The target is a bacterial acyl-CoA thioesterase, a type of enzyme that hydrolyses the bond between an acyl group and coenzyme A.

Target sequence: MKDTDTHTLPTKAPTLRVIPMPANTNAEGDIFGGWVLSQMDLAGASKAYERVGQRIVTVGVDKMNFHRPIFVGDEVSFYTDIQRVGNTSISIYVEVWAKHRLKTEHRLVAEGVYTFVALDMDRQPAKIRS

Starting minibinder, 91 residues: GKKGTYSVNFTMPSPSDLTEEELRKMARELIEAGEKEQGVEVSEKDKERLTDLAVQALSQPGRVINFTFEEEDYVLASILFKAIMAMVPAN

Structure prediction before any mutation:
């Protein structure tokens, strides 16, 4: 497990911080996959809304990597950065870190680039203001 | 409009108990639900294409899978990714 040493915990406040519940787990207590992707989508959307100020829709995710599992009771933090602002689309880098409640260390769980399209009131792609 | 490229990299195990037929049925249902949610009519050809892509993505865990959509096809891209996200197993 050496390829994640290039990531460090961001020093800024996370866009989203949650503690997963038993309802988000399988019988083995694993919280991974669909839940993480949905939370990343919410965090990415929140950051995109701040920049766009219009309706947006998720159109895809790129460079998605799952590094480590999350467990019930972990403090899970989602950090976002704008990667690119295009004519009608915006891409948000999302990085997910977890901390076990009884430990001080943070571990990188997942990362990916979410792309959103801005929409006008007629639900057509709209130009993003500069 | 510029052409967009989307890639998804999963390192999770494949759905262990689902056959390709079961994945296809689930994917088709989710794509039809997305069509309804978006309030659009998606052609049968496009529904079949999206179903195929969703099954491919979920049958190849741990691999980078790239889909290319033109910007004006954002509805199709959104429907596909929401379907895939809903089908990613918990473990």
């Amino acid at each position: 497990m050496k390829d994640t040493d290039t990531h460090t915990l961001p020093t800024k406040a996370p866009t989203l911080r949650v503690i997963p519940m038993p309802a988000n787990t399988n019988a083995e207590g694993d919280i991974f996959g669909g839940w993480v992707l949905s939370q990343m989508d919410l965090a990415g959307a929140s950051k995109a809304y701040e920049r766009v100020g219009q309706r947006i829709v998720t159109v895809g995710v790129d460079k998605m990597n799952f590094h480590r599992p999350i467990f019930v009771g972990d403090e899970v933090s989602f950090y976002t950065d704008i990667q690119r602002v295009g004519n009608t689309s915006i891409s948000i880098y999302v990085e997910v870190w977890a901390k076990h409640r009884l430990k001080t260390e943070h571990r990188l769980v997942a990362e990916g680039v979410y792309t959103f399209v801005a929409l006008d009131m007629d639900r057509q792609p709209a130009k993003i203001r500069s | 409009g510029k052409k967009g490229t989307y890639s998804v990299n999963f390192t999770m195990p494949s759905p262990s108990d689902l056959t390709e037929e079961e994945l296809r049925k689930m994917a088709r249902e989710l794509i039809e639900a997305g069509e309804k949610e978006q309030g659009v009519e998606v052609s049968e050809k496009d529904k079949e294409r999206l179903t195929d892509l969703a099954v491919q993505a979920l049958s190849q865990p741990g691999r980078v899978i790239n889909f290319t959509f033109e910007e004006e096809d954002y509805v199709l891209a959104s429907i596909l990714f929401k379907a895939i996200m809903a089908m990613v197993p918990a473990n």

The target's site centres on a stretch of mostly strand from Val57 to Phe66, flanked by a helix bearing Gly33, Leu37 and Asp41 and by a patch around Val117, Leu119, Arg123 and Pro125. All structures and binding effects here are computed rather than measured, and may be mistaken. Each round makes a replacement in the reference, the best binder so far.

Q: Consider Y74D, in helix 3 of the binder. The starting design has no reliable modelled placement, so Tyr74 has no known partners. Does the replacement raise, lower or preserve predicted binding?

A: It lowers it, and the start remains the reference. This variant cannot be placed reliably either, so contacts offer no explanation.

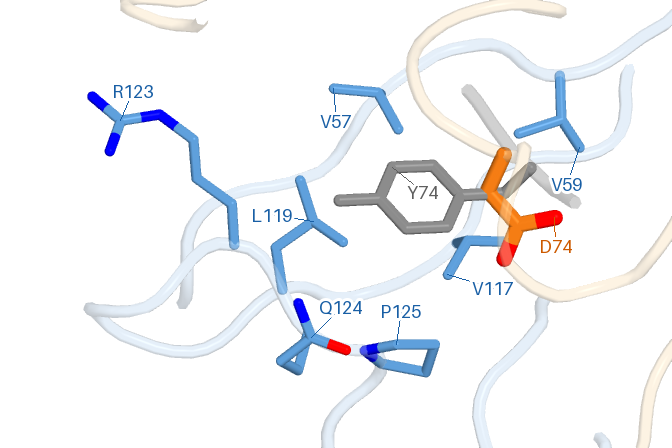
Y74D, with the old side chain in gray, the new one in orange, and target residues including Val117, Leu119 and Pro125 in blue. The close-ups each come from a single predicted structure, whose polar contacts are dashed; the text goes by what most predictions agree on, which may be fewer bonds.

Q: Should Y74P, which replaces the same tyrosine, be considered a gain-of-binding variant?

A: Yes, the predicted gain is large, and it becomes the reference. The binder now has a defined placement, with Pro74 against the target's Val117, Leu119 and Pro125. Proline's compact ring probably suits this nonpolar patch, and its restricted backbone may steady the start of helix 3.

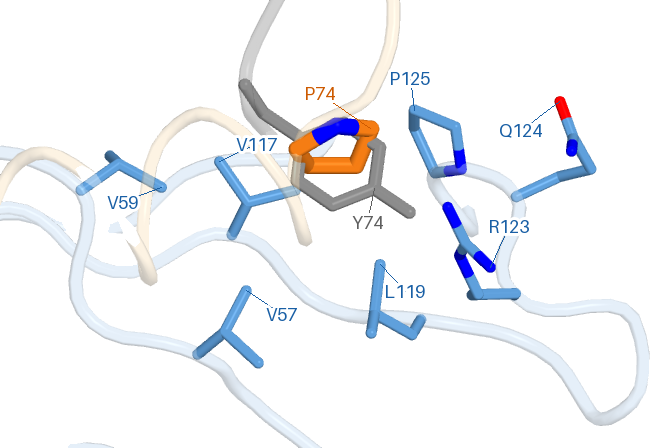
Y74P, shown with the target's Val117, Leu119 and Pro125.

Q: Ala77, in binder helix 3, only grazes the target's Val59. What does A77M do to binding?

A: It impairs predicted binding. Met77 rests on Val59 and the binder's tail gains contacts, but binder Ser7 loses its backbone hydrogen bond to target Val61, and binder Asp73 its salt bridge to target Arg123. The longer side chain may shift the whole binder.

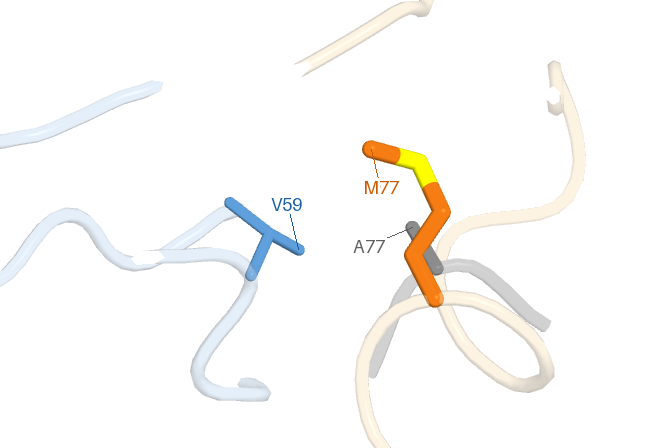
A77M beside the target's Val59.

Q: With A77L at that same light contact, is the variant expected to bind less or more avidly than the reference?

A: Less avidly. Leu77 also reaches Val59, but the same hydrogen bond and salt bridge disappear, and binder Phe81 comes off Val59. There seems to be little spare room here.

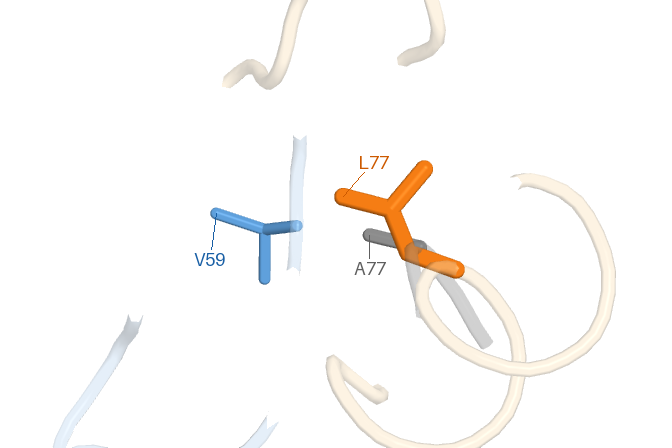
A77L beside the target's Val59.

Q: Asp73, in a binder loop, pairs with the target's Arg123. What is your verdict on D73Y: a help, a hindrance or neither?

A: A predicted hindrance. Tyr73 finds no lasting partner, and contacts elsewhere rearrange, with Ser7 again losing its backbone bond. Giving up the negative charge beside the arginine is a plausible cost.

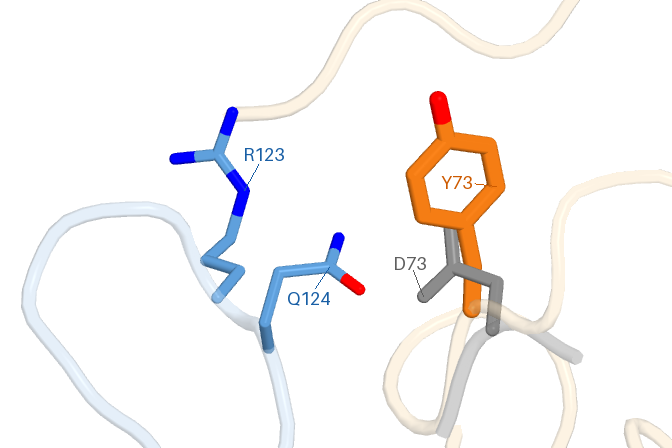
D73Y, shown with the target's Arg123 and Gln124.

Q: Binder Ser78, in helix 3, lies against target Val57 and hydrogen-bonds to the backbone of Thr58. Does S78F raise, lower or preserve predicted binding?

A: It lowers it. Phe78 touches both residues but has no hydroxyl to make the bond. Extra nonpolar contact apparently does not repay the loss of a small, well-placed polar group.

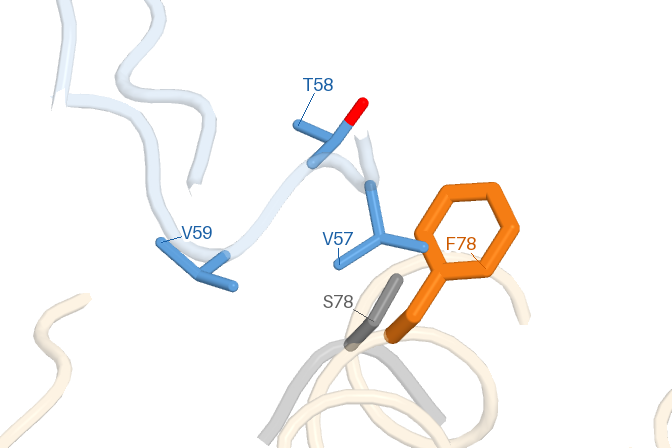
S78F, shown with the target's Val57, Thr58 and Val59.

Q: Val75, also in binder helix 3, leans on the target's Arg123. Should V75E count as a gain-of-binding variant?

A: No, predicted binding is about the same, and Val75 stays. Glu75 forms salt bridges with target Arg55 and Arg123 and touches Leu119. Meanwhile the binder's Gln38, Val40 and Asp73 lose their contacts with those arginines, so the glutamate may simply exchange one set of interactions for another.

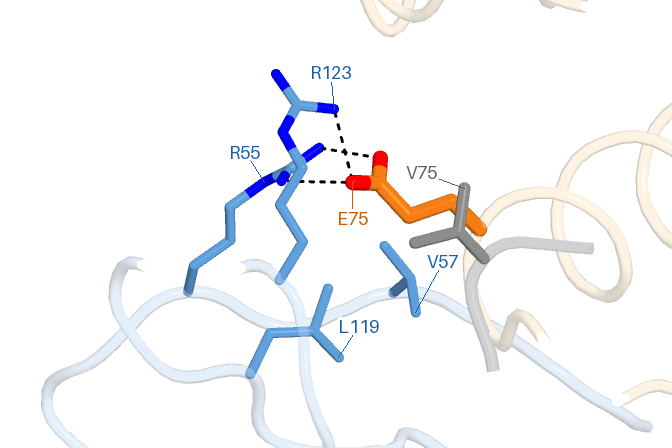
V75E, shown with the target's Arg55, Leu119 and Arg123.

Q: Ser7, in binder strand 1, shares a backbone hydrogen bond with target Val61. What does S7K do to binding?

A: It enhances predicted binding, and Lys7 joins Pro74 in the reference. The backbone bond persists and no new contact appears to explain the gain. Attraction between the lysine and the target's nearby Asp62 is one possibility.

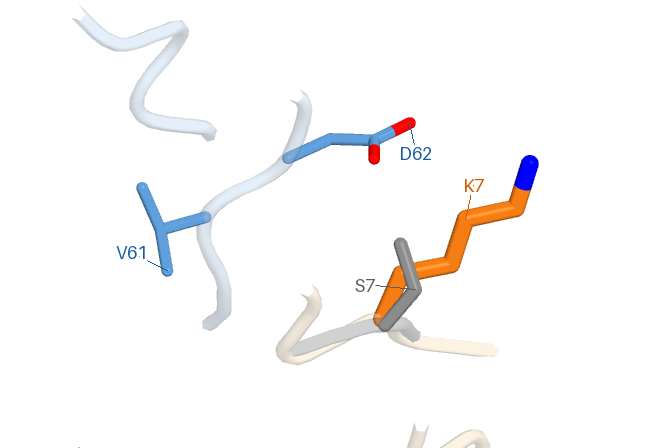
S7K, shown with the target's Val61 and Asp62.

Q: Phe81, in binder helix 3, covers the target's Thr58, Val59, Gly60, Val61 and Tyr114. Would you expect the F81N variant to bind less or more avidly than the reference?

A: Less avidly, by prediction. Of those partners Asn81 keeps only Gly60, and binder Pro74 slips off target Val117, although other contacts form toward the tail. Glycine leaves an open surface that a broad ring probably covers better than a short polar amide.

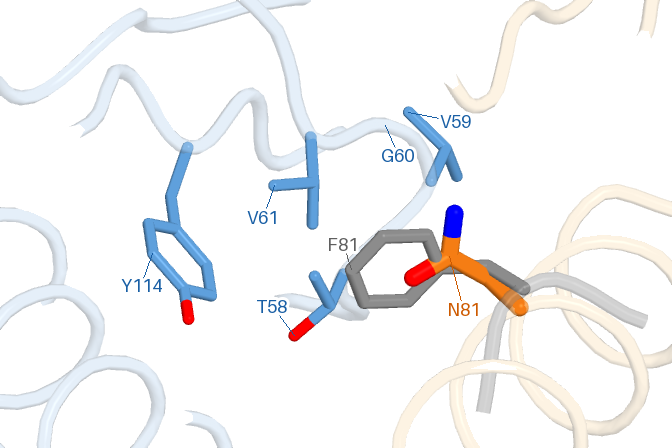
F81N, shown with the target's Thr58 to Val61 and Tyr114.

Q: Val88, in the binder's tail loop, just brushes target Gly34 and Leu37. Is V88T a help, a hindrance or neither?

A: A hindrance to modelled binding, even though Thr88 settles against target Gly33 and Leu37. Threonine resembles valine with a hydroxyl in place of a methyl, and partly burying that polar group may be the cost.

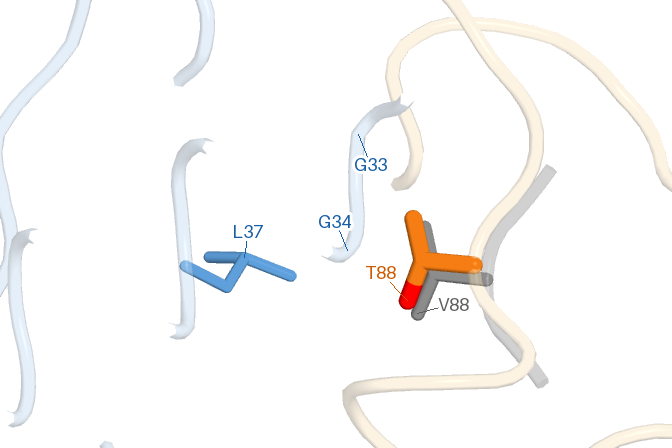
V88T, shown with the target's Gly33, Gly34 and Leu37.

Q: Consider A90F, further along the tail, where Ala90 rests on target Phe32. Does it raise, lower or preserve predicted binding?

A: It roughly preserves it, and the reference keeps alanine. Phe90 lies on target Gly33 and Gly34 instead of Phe32, apparently an even trade.

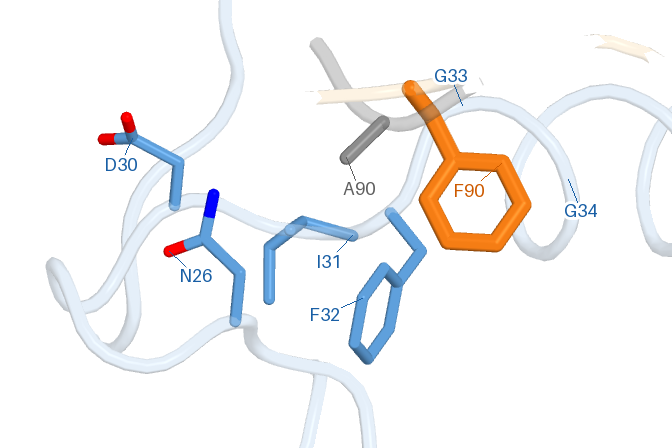
A90F, shown with the target's Phe32, Gly33 and Gly34.

Q: Pro13 sits in a binder loop and has no persistent contact with the target. Is P13K a gain-of-binding variant?

A: No, the predicted loss is large. Lys13 has no steady partner either, and binder Met85 loses touch with target Val61, which hardly explains so great a drop. Proline may be holding the loop after strand 1 in a useful shape.

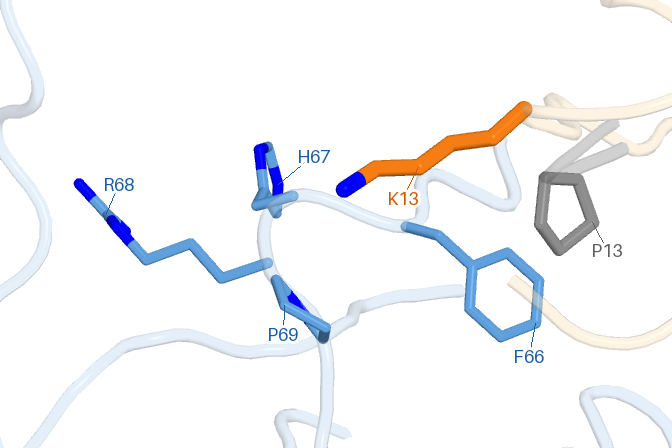
P13K, shown with the target's Phe66, His67, Arg68 and Pro69.

Q: In the present reference, binder Ala77 sits against target Val59. What does A77W do to binding?

A: It severely impairs predicted binding. Trp77 contacts Val59 and hydrogen-bonds to its backbone, but binder Lys7 and Asn9 lose their backbone bonds to target Val61, and Asn9 its bond to Asp62. As with methionine and leucine, bulk here seems to pry the paired strands apart.

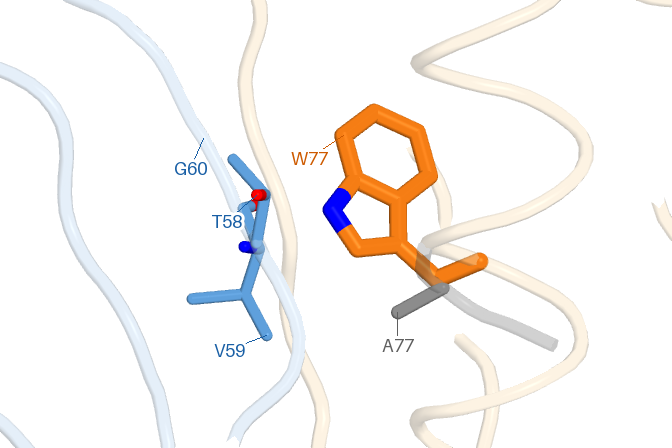
A77W, shown with the target's Thr58, Val59 and Gly60.

Q: Binder Pro74 nestles against target Val117, Leu119 and Pro125. Is the P74L variant predicted to bind less or more avidly than the reference?

A: Far less avidly. The binder can no longer be placed with confidence. Since leucine is also nonpolar, proline's advantage probably lies in its shape or rigidity.

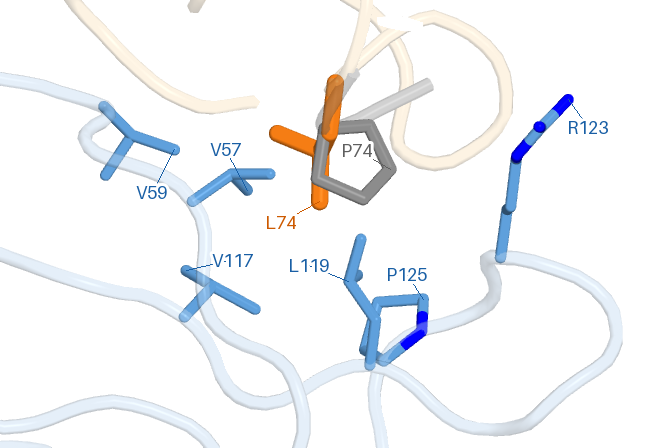
P74L, shown with the target's Val117, Leu119 and Pro125.

Q: P74Y returns the starting tyrosine to that same patch, now with Lys7 present. What is your verdict: a help, a hindrance or neither?

A: A large predicted hindrance. Tyr74 touches Val117 and Pro125 but misses Leu119. Binder Lys7 loses its backbone bond, and Ala77 and Phe81 both leave target Val59, suggesting that helix 3 sits less well without proline.

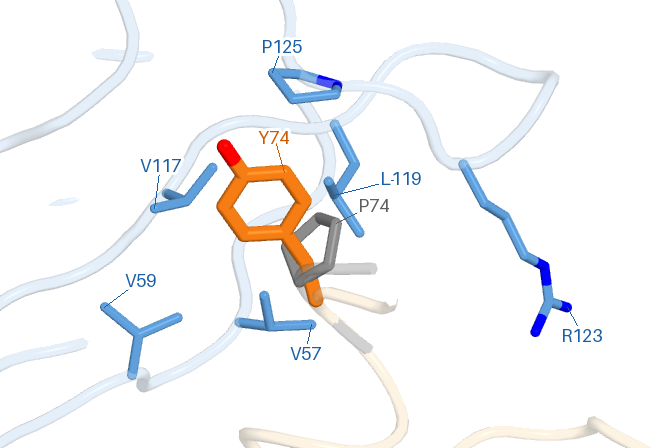
P74Y, shown with the target's Val59, Val117, Leu119 and Pro125.

Q: Consider F10I, in binder strand 1, where Phe10 contacts target Met64. Does it raise, lower or preserve predicted binding?

A: It raises it greatly, giving a new reference. Ile10 touches both Val61 and Met64 of the target. Binder Lys7 now lies against target Asp62, and Asn9 trades its hydrogen bond with Asp62 for bonds to the backbone of Lys63, while binder Met85 leaves Val61. Isoleucine, smaller and well suited to strands, may let the two strands pair more closely.

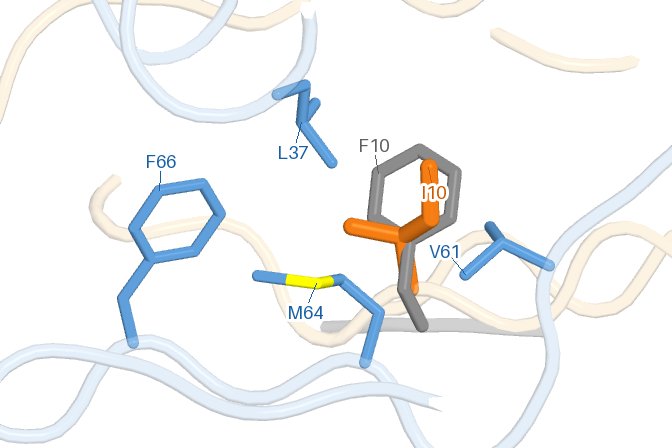
F10I, shown with the target's Leu37, Val61, Met64 and Phe66.

The best design overall carries Y74P, S7K and F10I, and its predicted binding ranks far above that of the start.

Final sequence: GKKGTYKVNITMPSPSDLTEEELRKMARELIEAGEKEQGVEVSEKDKERLTDLAVQALSQPGRVINFTFEEEDPVLASILFKAIMAMVPAN

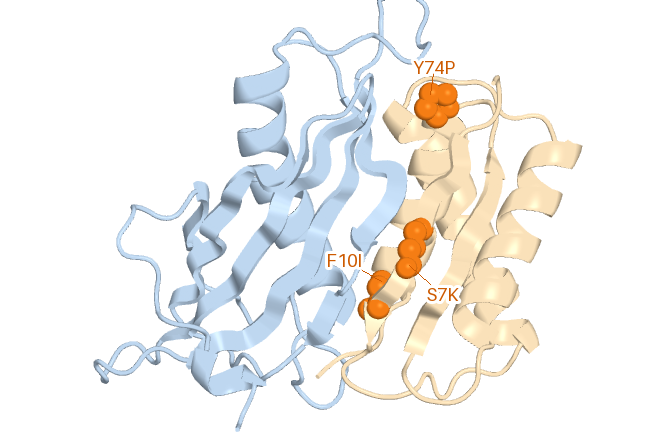
The whole final complex, with the target in pale blue, the binder in pale orange, and side chains that differ from the start as orange spheres.

What, then, does this target want? The predictions favor a binder strand that pairs with the target's backbone from Val61 to Met64, here through Lys7, Asn9 and Thr11. They prefer a branched aliphatic isoleucine at position 10 and a lysine at position 7, which in the final model forms a salt bridge with target Asp62.

Along binder helix 3, they favor proline at 74 against target Leu119 and Pro125, a small alanine at 77 over Val59, a hydrogen-bonding serine at 78 beside Thr58, and an aromatic ring at 81 across Gly60. In the binder's loops, they favor keeping the rigid Pro13, the acidic Asp73 and the nonpolar Val88, while positions 75 and 90 each tolerate the one alternative tried.

The predictions argue against bulk at 77 or 78, polar replacements at 81 or 88, and removing Pro13 or Pro74. They also disfavor new local contacts that come at the expense of backbone pairing between the strands.